A phenylalanine, displayed on a helix just beyond a cysteine-proline turn, marked the binding site on the target, a bacterial MIP18 family-like domain-containing protein. The starting design was a 64-residue minibinder that laid two helices across this surface.

Target sequence: MELKEKVAQALTQVIDPETSLDVMRMRLVTDLNVTDDGVVSLTFIPSSPVCPLGFQLAISIQEAIKRVEGVKDIKIDVKNFVYAEQVKMALEQNK

Starting binder sequence: DNDDDDRLLRLLRRFRRIFRLFFRTFRRWVRQGRLTPELARIFFEIFRRFLREFRRELRRARSQ

A model of the two together, with the target as the first chain:
């Protein structure tokens, strides 16, 4: 299984607590890319622009990707969220 | 009336649920030794803004 497919599979285990559906089914993850040297990039757009649980969900996405063997770095952009800058700072601290 | 009571109850349930889930992450970070001062500051900044918005929604629901 290719590294990108392993990352996508890991993300199917990340559940949005608002809907009880995974983040991939909810299409909260876009522009998923994995380079040959293991750099994962994606854009996270939470289901609500104002619900603070989007913060927890962004961290859960990062943690799920970290567990995939072969991942060397993770770049998550956050869009359409009132806490986007706070989340980006937290994702950097949680690396 | 029943519609206003139903709306207020849904708001309180949503707040209670969000509060519990939000602090579950905080407790997990404490257990894992991952809570830095910067993460704690970010966490409580988000929580403060959430409480402010909840109070505004509660006032709007009660003023109708």
């Amino acid at each position: 299984m290719e590294l990108k497919e392993k990352v996508a599979q890991a993300l199917t285990q990340v559940i949005d607590p608002e809907t009880s559906l995974d983040v991939m089914r909810m299409r909260l993850v876009t522009d998923l890319n994995v380079t040959d040297d293991g750099v994962v990039s994606l854009t996270f757009i939470p289901s609500s622009p104002v619900c603070p649980l989007g913060f927890q969900l962004a961290i859960s996405i990062q943690e799920a990707i970290k567990r995939v063997e072969g991942v060397k770095d993770i770049k998550i952009d956050v869009k359409n969220f009132v806490y986007a800058e706070q989340v980006k700072m937290a994702l950097e601290q949680n690396k | 009336d029943n519609d206003d009571d139903d709306r207020l109850l849904r708001l309180l349930r949503r707040f209670r649920r969000i509060f519990r889930l939000f602090f579950r992450t905080f407790r997990r970070w404490v257990r894992q030794g991952r809570l830095t001062p910067e993460l704690a500051r970010i966490f409580f900044e988000i929580f403060r803004r959430f409480l402010r918005e909840f109070r505004r929604e509660l006032r709007r629901a009660r003023s109708q």

All structures and effects described here came from computational prediction, not from experiment. Each mutant was made from the best design so far, called the current lead, and compared with it.

## Mutant 1: I18Y and I46P

The binder's Ile18, in helix 1, packed against target Cys51, Pro52 and Leu53, while its Ile46, in helix 2, met target Pro52, Phe55, Tyr83 and Gln86. Together, I18Y and I46P sharply reduced predicted affinity. No reliable binding arrangement emerged. Proline may have disrupted the helix, or tyrosine may have fitted poorly.

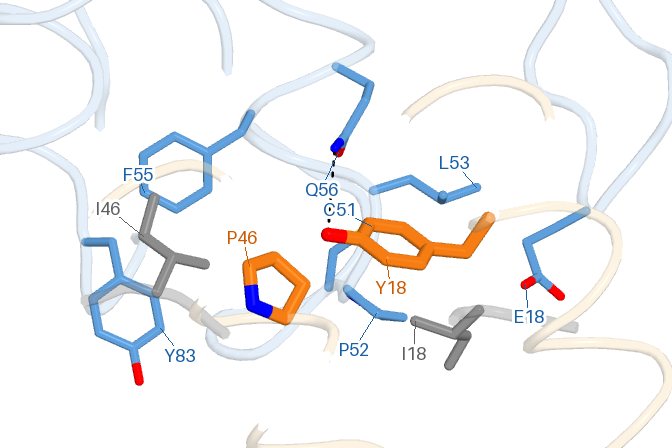
I18Y and I46P near target Cys51, Pro52, Leu53, Phe55 and Tyr83, with old side chains gray, new ones orange and target residues blue. Throughout, dashed lines are the polar contacts of just the one model drawn; the text counts only contacts that most of the models share.

## Mutant 2: R17K and F43M

Binder Arg17 hydrogen-bonded to the backbone of target Pro17, and binder Phe43 lay against target Phe55. Introduced into the current lead, R17K and F43M produced no net change in predicted binding. Lys17 only grazed target Pro17 and Glu18, but Met43 still met Phe55, suggesting that a flexible hydrophobic side chain could serve there.

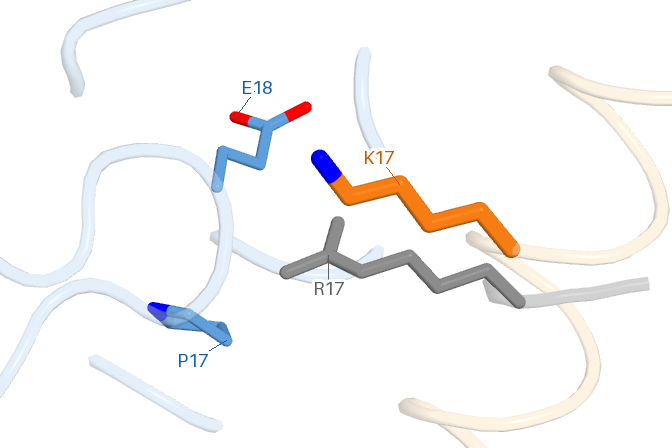
R17K beside target Pro17 and Glu18.

## Mutant 3: F22T

Phe22, in the binder's first helix, rested on target Pro52 and Phe55. F22T amounted to a downgrade in predicted binding. The mutant could not be placed with confidence, probably because small, polar threonine could not cover the nonpolar surface that the ring had.

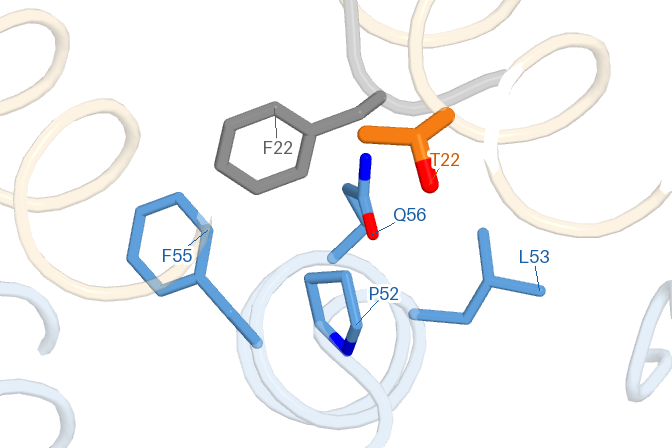
F22T near target Pro52, Leu53, Phe55 and Gln56.

## Mutant 4: R17H and F22V

These edits replaced the binder arginine bonded to target Pro17 and the phenylalanine covering target Pro52 and Phe55. Assessed against the target, the mutant showed a loss in computed affinity. Its placement was again uncertain. Valine, like threonine, may have been too small for position 22, although R17H could have contributed.

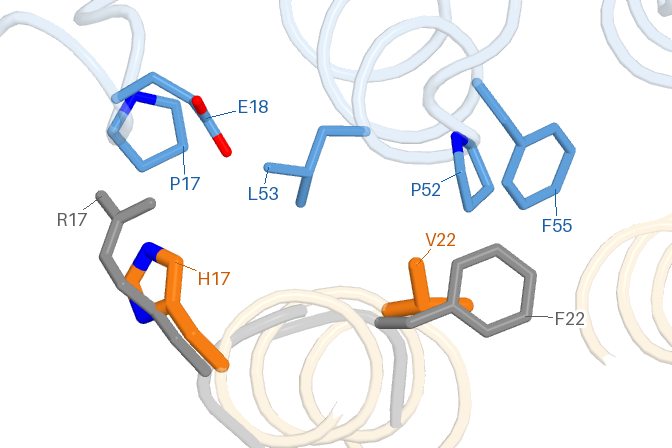
F22V and R17H near target Pro17, Glu18, Pro52 and Phe55.

## Mutant 5: R14Y and R49L

Binder Arg14 brushed target Glu18 and Cys51, and binder Arg49 leaned on target Tyr83. The R14Y/R49L mutant was expected to keep the affinity of the current lead. Tyr14 remained peripheral and Leu49 still met Tyr83, so that contact apparently needed no charge. New contacts elsewhere, including a hydrogen bond from binder Thr25 to target Gln56, brought no net benefit.

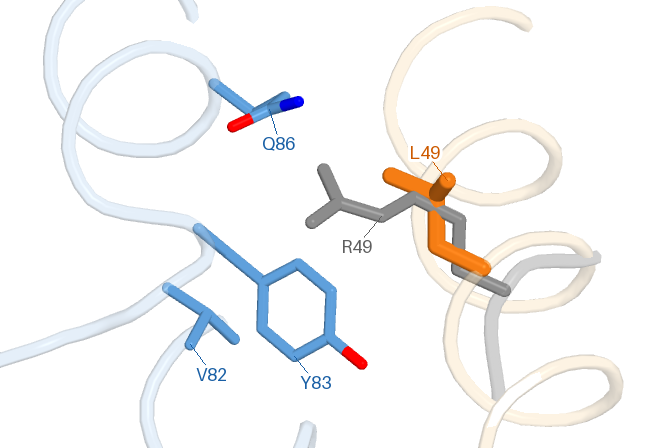
R49L beside target Val82, Tyr83 and Gln86.

## Mutant 6: E38Q

Glu38, in the binder's second helix, touched target Gln93. The E38Q substitution was neutral with respect to predicted affinity. Glutamine made the same contact, implying that the negative charge mattered little.

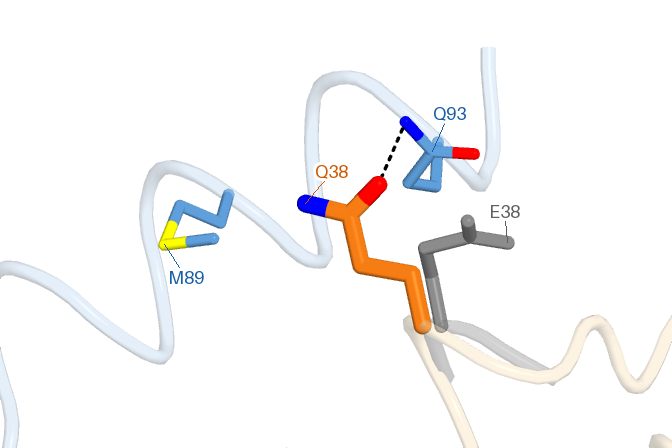
E38Q near target Met89 and Gln93.

## Mutant 7: L39I and R49E

Binder Leu39 packed against target Ala90 and Gln93, and Arg49 against target Tyr83. In the current lead, L39I and R49E produced a loss in modelled binding. Ile39 met Gln93 and Asn94 but left Ala90, while Glu49 stayed on Tyr83. Binder Glu45 also lost its hydrogen bond to target Gln86. Either the altered branching or the reversed charge could have been responsible.

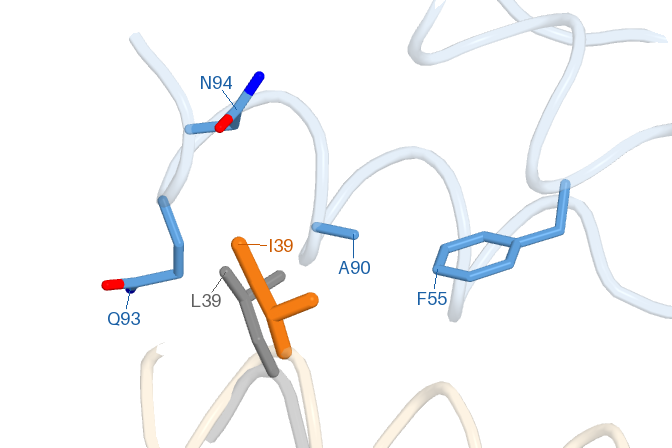
L39I near target Phe55, Ala90, Gln93 and Asn94.

## Mutant 8: I18S and L39F

Binder Ile18 covered target Cys51, Pro52 and Leu53, while Leu39 met target Ala90 and Gln93. I18S with L39F was a severe downgrade in predicted binding. No dependable complex was obtained. Serine presumably gave up nonpolar packing, and phenylalanine may have crowded the target helix, but the effects could not be separated.

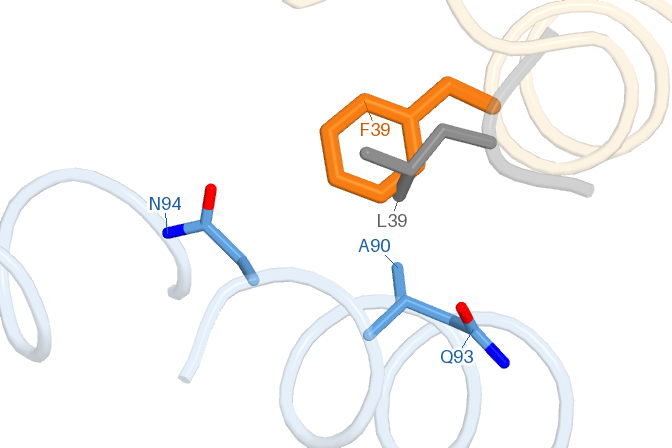
L39F near target Ala90, Gln93 and Asn94.

## Mutant 9: R14L and F43L

The binder's Arg14 lay at the fringe of target Glu18 and Cys51, and its Phe43 contacted target Phe55. The R14L/F43L mutant registered a large loss in computed affinity. Its position on the target was unresolved. Both positions had accepted other residues, so leucine's shape may have suited one or both poorly.

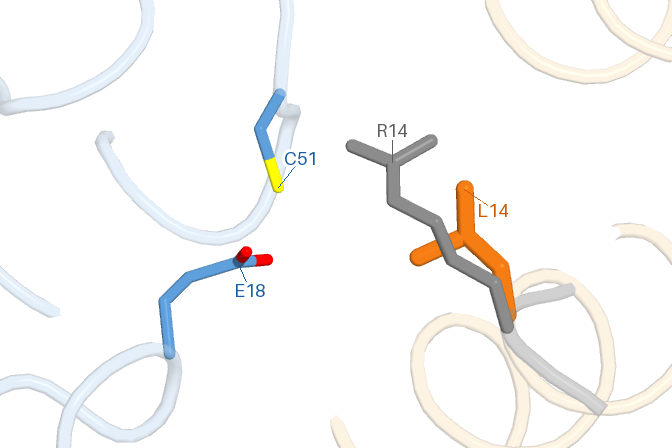
R14L, laid onto the earlier design's pose, near target Glu18 and Cys51.

## Mutant 10: F43W

This edit enlarged the binder ring that sat against target Phe55. The F43W mutant was predicted to gain affinity. Trp43 kept the contact, and binder Ile42 now reached Phe55 too. An unfavorable approach between binder Arg34 and target Lys66 also disappeared. The broader indole ring probably improved packing around Phe55, and the mutant became the current lead.

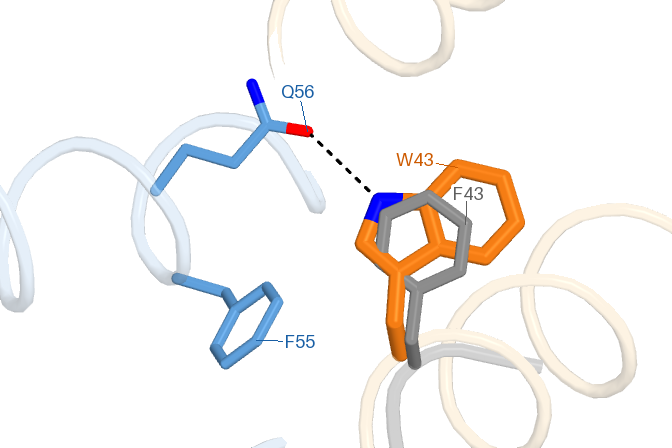
F43W beside target Phe55 and Gln56.

## Mutant 11: R14L and R41V

In the current lead, binder Arg14 formed a salt bridge with target Glu18, whereas Arg41 had no steady partner on the target. R14L and R41V together greatly reduced predicted affinity. Neither new residue made a lasting contact. The lost salt bridge may have mattered, as might valine's low helix propensity. Both mutants carrying R14L had fared badly, but the earlier tolerance of tyrosine argued against a strict need for charge.

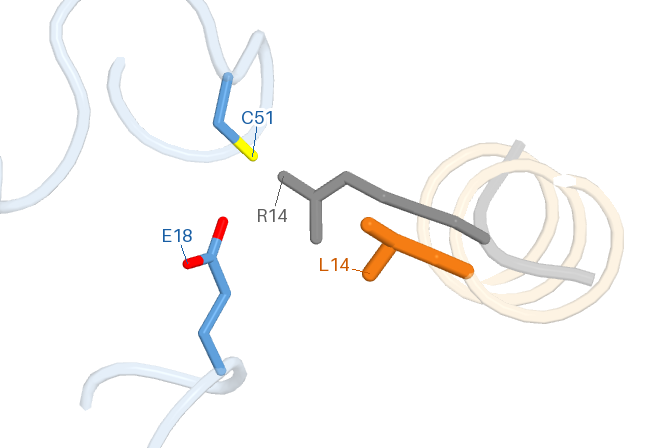
R14L near target Glu18 and Cys51.

## Mutant 12: R41K and R49K

Binder Arg41 made no consistent target contact, while Arg49 now hydrogen-bonded to the backbone of target Val82 and packed against Tyr83. Introducing R41K and R49K produced a loss in predicted binding. Lys41 remained unengaged, and Lys49 kept Tyr83 but not the hydrogen bond. Lysine may have lost that bond without offering better packing in exchange, though R41K was not tested alone.

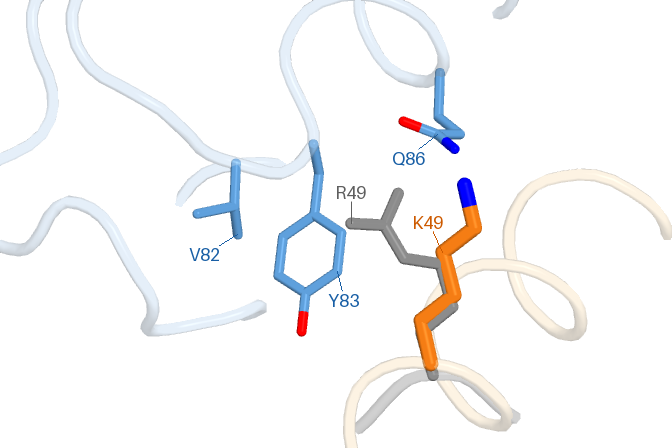
R49K beside target Val82, Tyr83 and Gln86.

## Mutant 13: I46V and R49M

Binder Ile46 sat among target Pro52, Phe55, Tyr83 and Gln86, a helical turn from Arg49 and its contacts with Val82 and Tyr83. I46V with R49M was a major upgrade to predicted binding. Val46 retained its predecessor's partners, Met49 spanned Tyr83 and Gln86, and the backbone of binder Phe50 gained a hydrogen bond to Tyr83. Binder Trp29 lost touch with Phe55. A smaller residue beside a flexible, nonpolar one may have let helix 2 settle more snugly. Both edits were carried forward, with their individual contributions unknown.

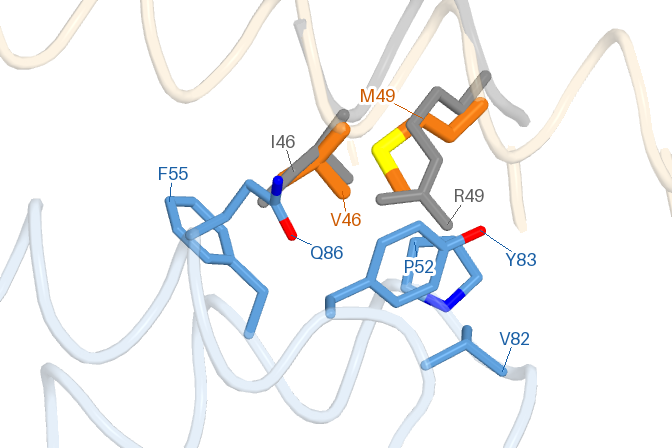
I46V and R49M near target Pro52, Phe55, Val82, Tyr83 and Gln86.

## Mutant 14: R34F and E38G

Arg34, in the binder's loop, by now formed a salt bridge with target Glu63, and binder Glu38 touched target Gln93. The R34F/E38G mutant showed a gain in computed affinity. Phe34 packed against target Ile59 and Glu63, while Gly38 scarcely reached Gln93. Binder Leu21 picked up target Pro17, and Leu39 left target Ala90. Nonpolar cover for Ile59 plausibly outweighed the salt bridge, although glycine may also have helped. Both edits entered the current lead.

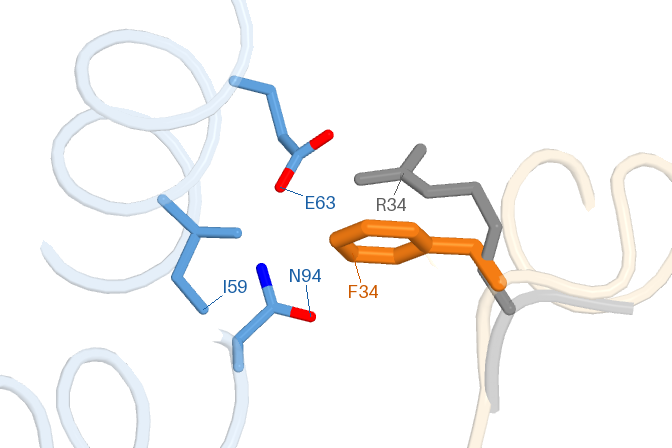
R34F near target Ile59, Glu63 and Asn94.

## Mutant 15: I42L

Binder Ile42 nestled among target Phe55, Gln86, Met89 and Ala90. The I42L mutant was predicted to lose much affinity. Leucine kept Phe55 and Gln86 but missed Met89 and Ala90, and binder Met49 lost Gln86. New Phe55 contacts from binder Trp29 and Leu39 did not compensate. Because the two residues are isomers, the fit evidently depended on where the side chain branched.

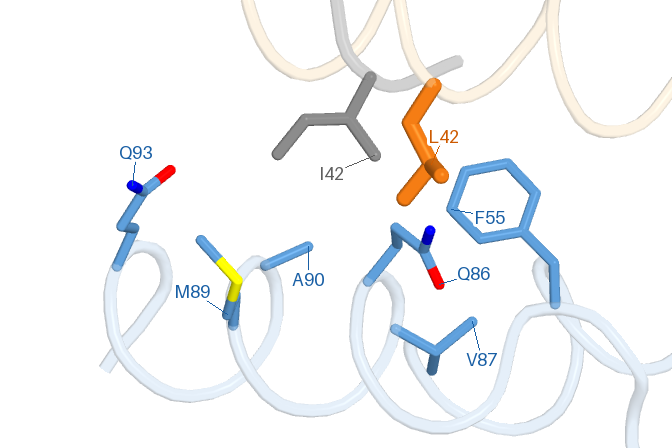
I42L near target Phe55, Gln86, Met89 and Ala90.

## Mutant 16: I18G

Binder Ile18 still packed against target Cys51, Pro52 and Leu53. The I18G substitution markedly reduced predicted affinity. Gly18 only skimmed Leu53, and target Gln56 bonded to the backbone of binder Phe22, losing a hydrogen bond it had by then formed with Trp43. Removing the side chain probably uncovered the nonpolar patch and loosened helix 1.

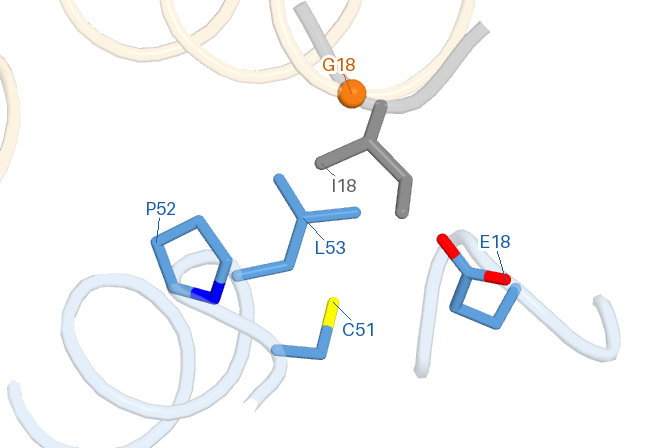
I18G near target Cys51, Pro52 and Leu53.

## What the target wanted from a binder

The best design was mutant 14, which carried R34F, E38G, F43W, I46V and R49M. Its interface was confidently modelled, and its predicted binding far exceeded that of the starting design.

Final binder sequence: DNDDDDRLLRLLRRFRRIFRLFFRTFRRWVRQGFLTPGLARIWFEVFRMFLREFRRELRRARSQ

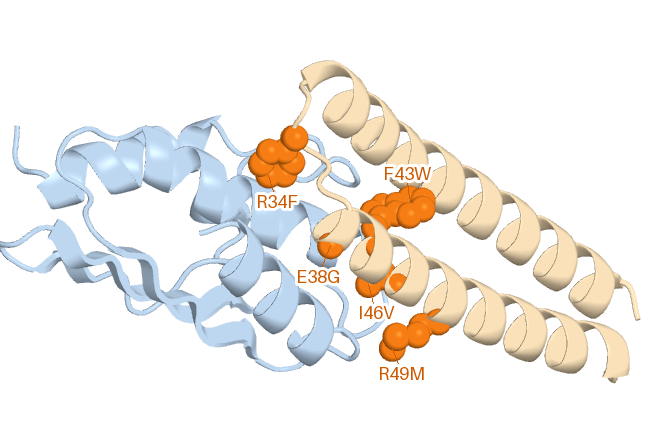
The whole final complex, with the target pale blue, the binder pale orange and side chains that differ from the start as orange spheres.

The predictions favored closely fitted nonpolar side chains around target Pro52, Leu53 and Phe55. On binder helix 1, this meant isoleucine at 18 and a large ring at 22. On helix 2, it meant isoleucine at 42 and tryptophan at 43, whose indole could both pack against target Phe55 and hydrogen-bond to Gln56. Valine at 46 with methionine at 49 suited the surface around target Tyr83 and Gln86. Phenylalanine at 34, tested only with glycine at 38, extended the interface over target Ile59. Binder positions 17 and 38 tolerated conservative changes.

The predictions argued most directly against glycine at 18, threonine at 22 and leucine at 42. Evidence from paired edits also cautioned against serine or tyrosine at 18, valine at 22, leucine at 14, proline at 46, and lysine or glutamate at 49.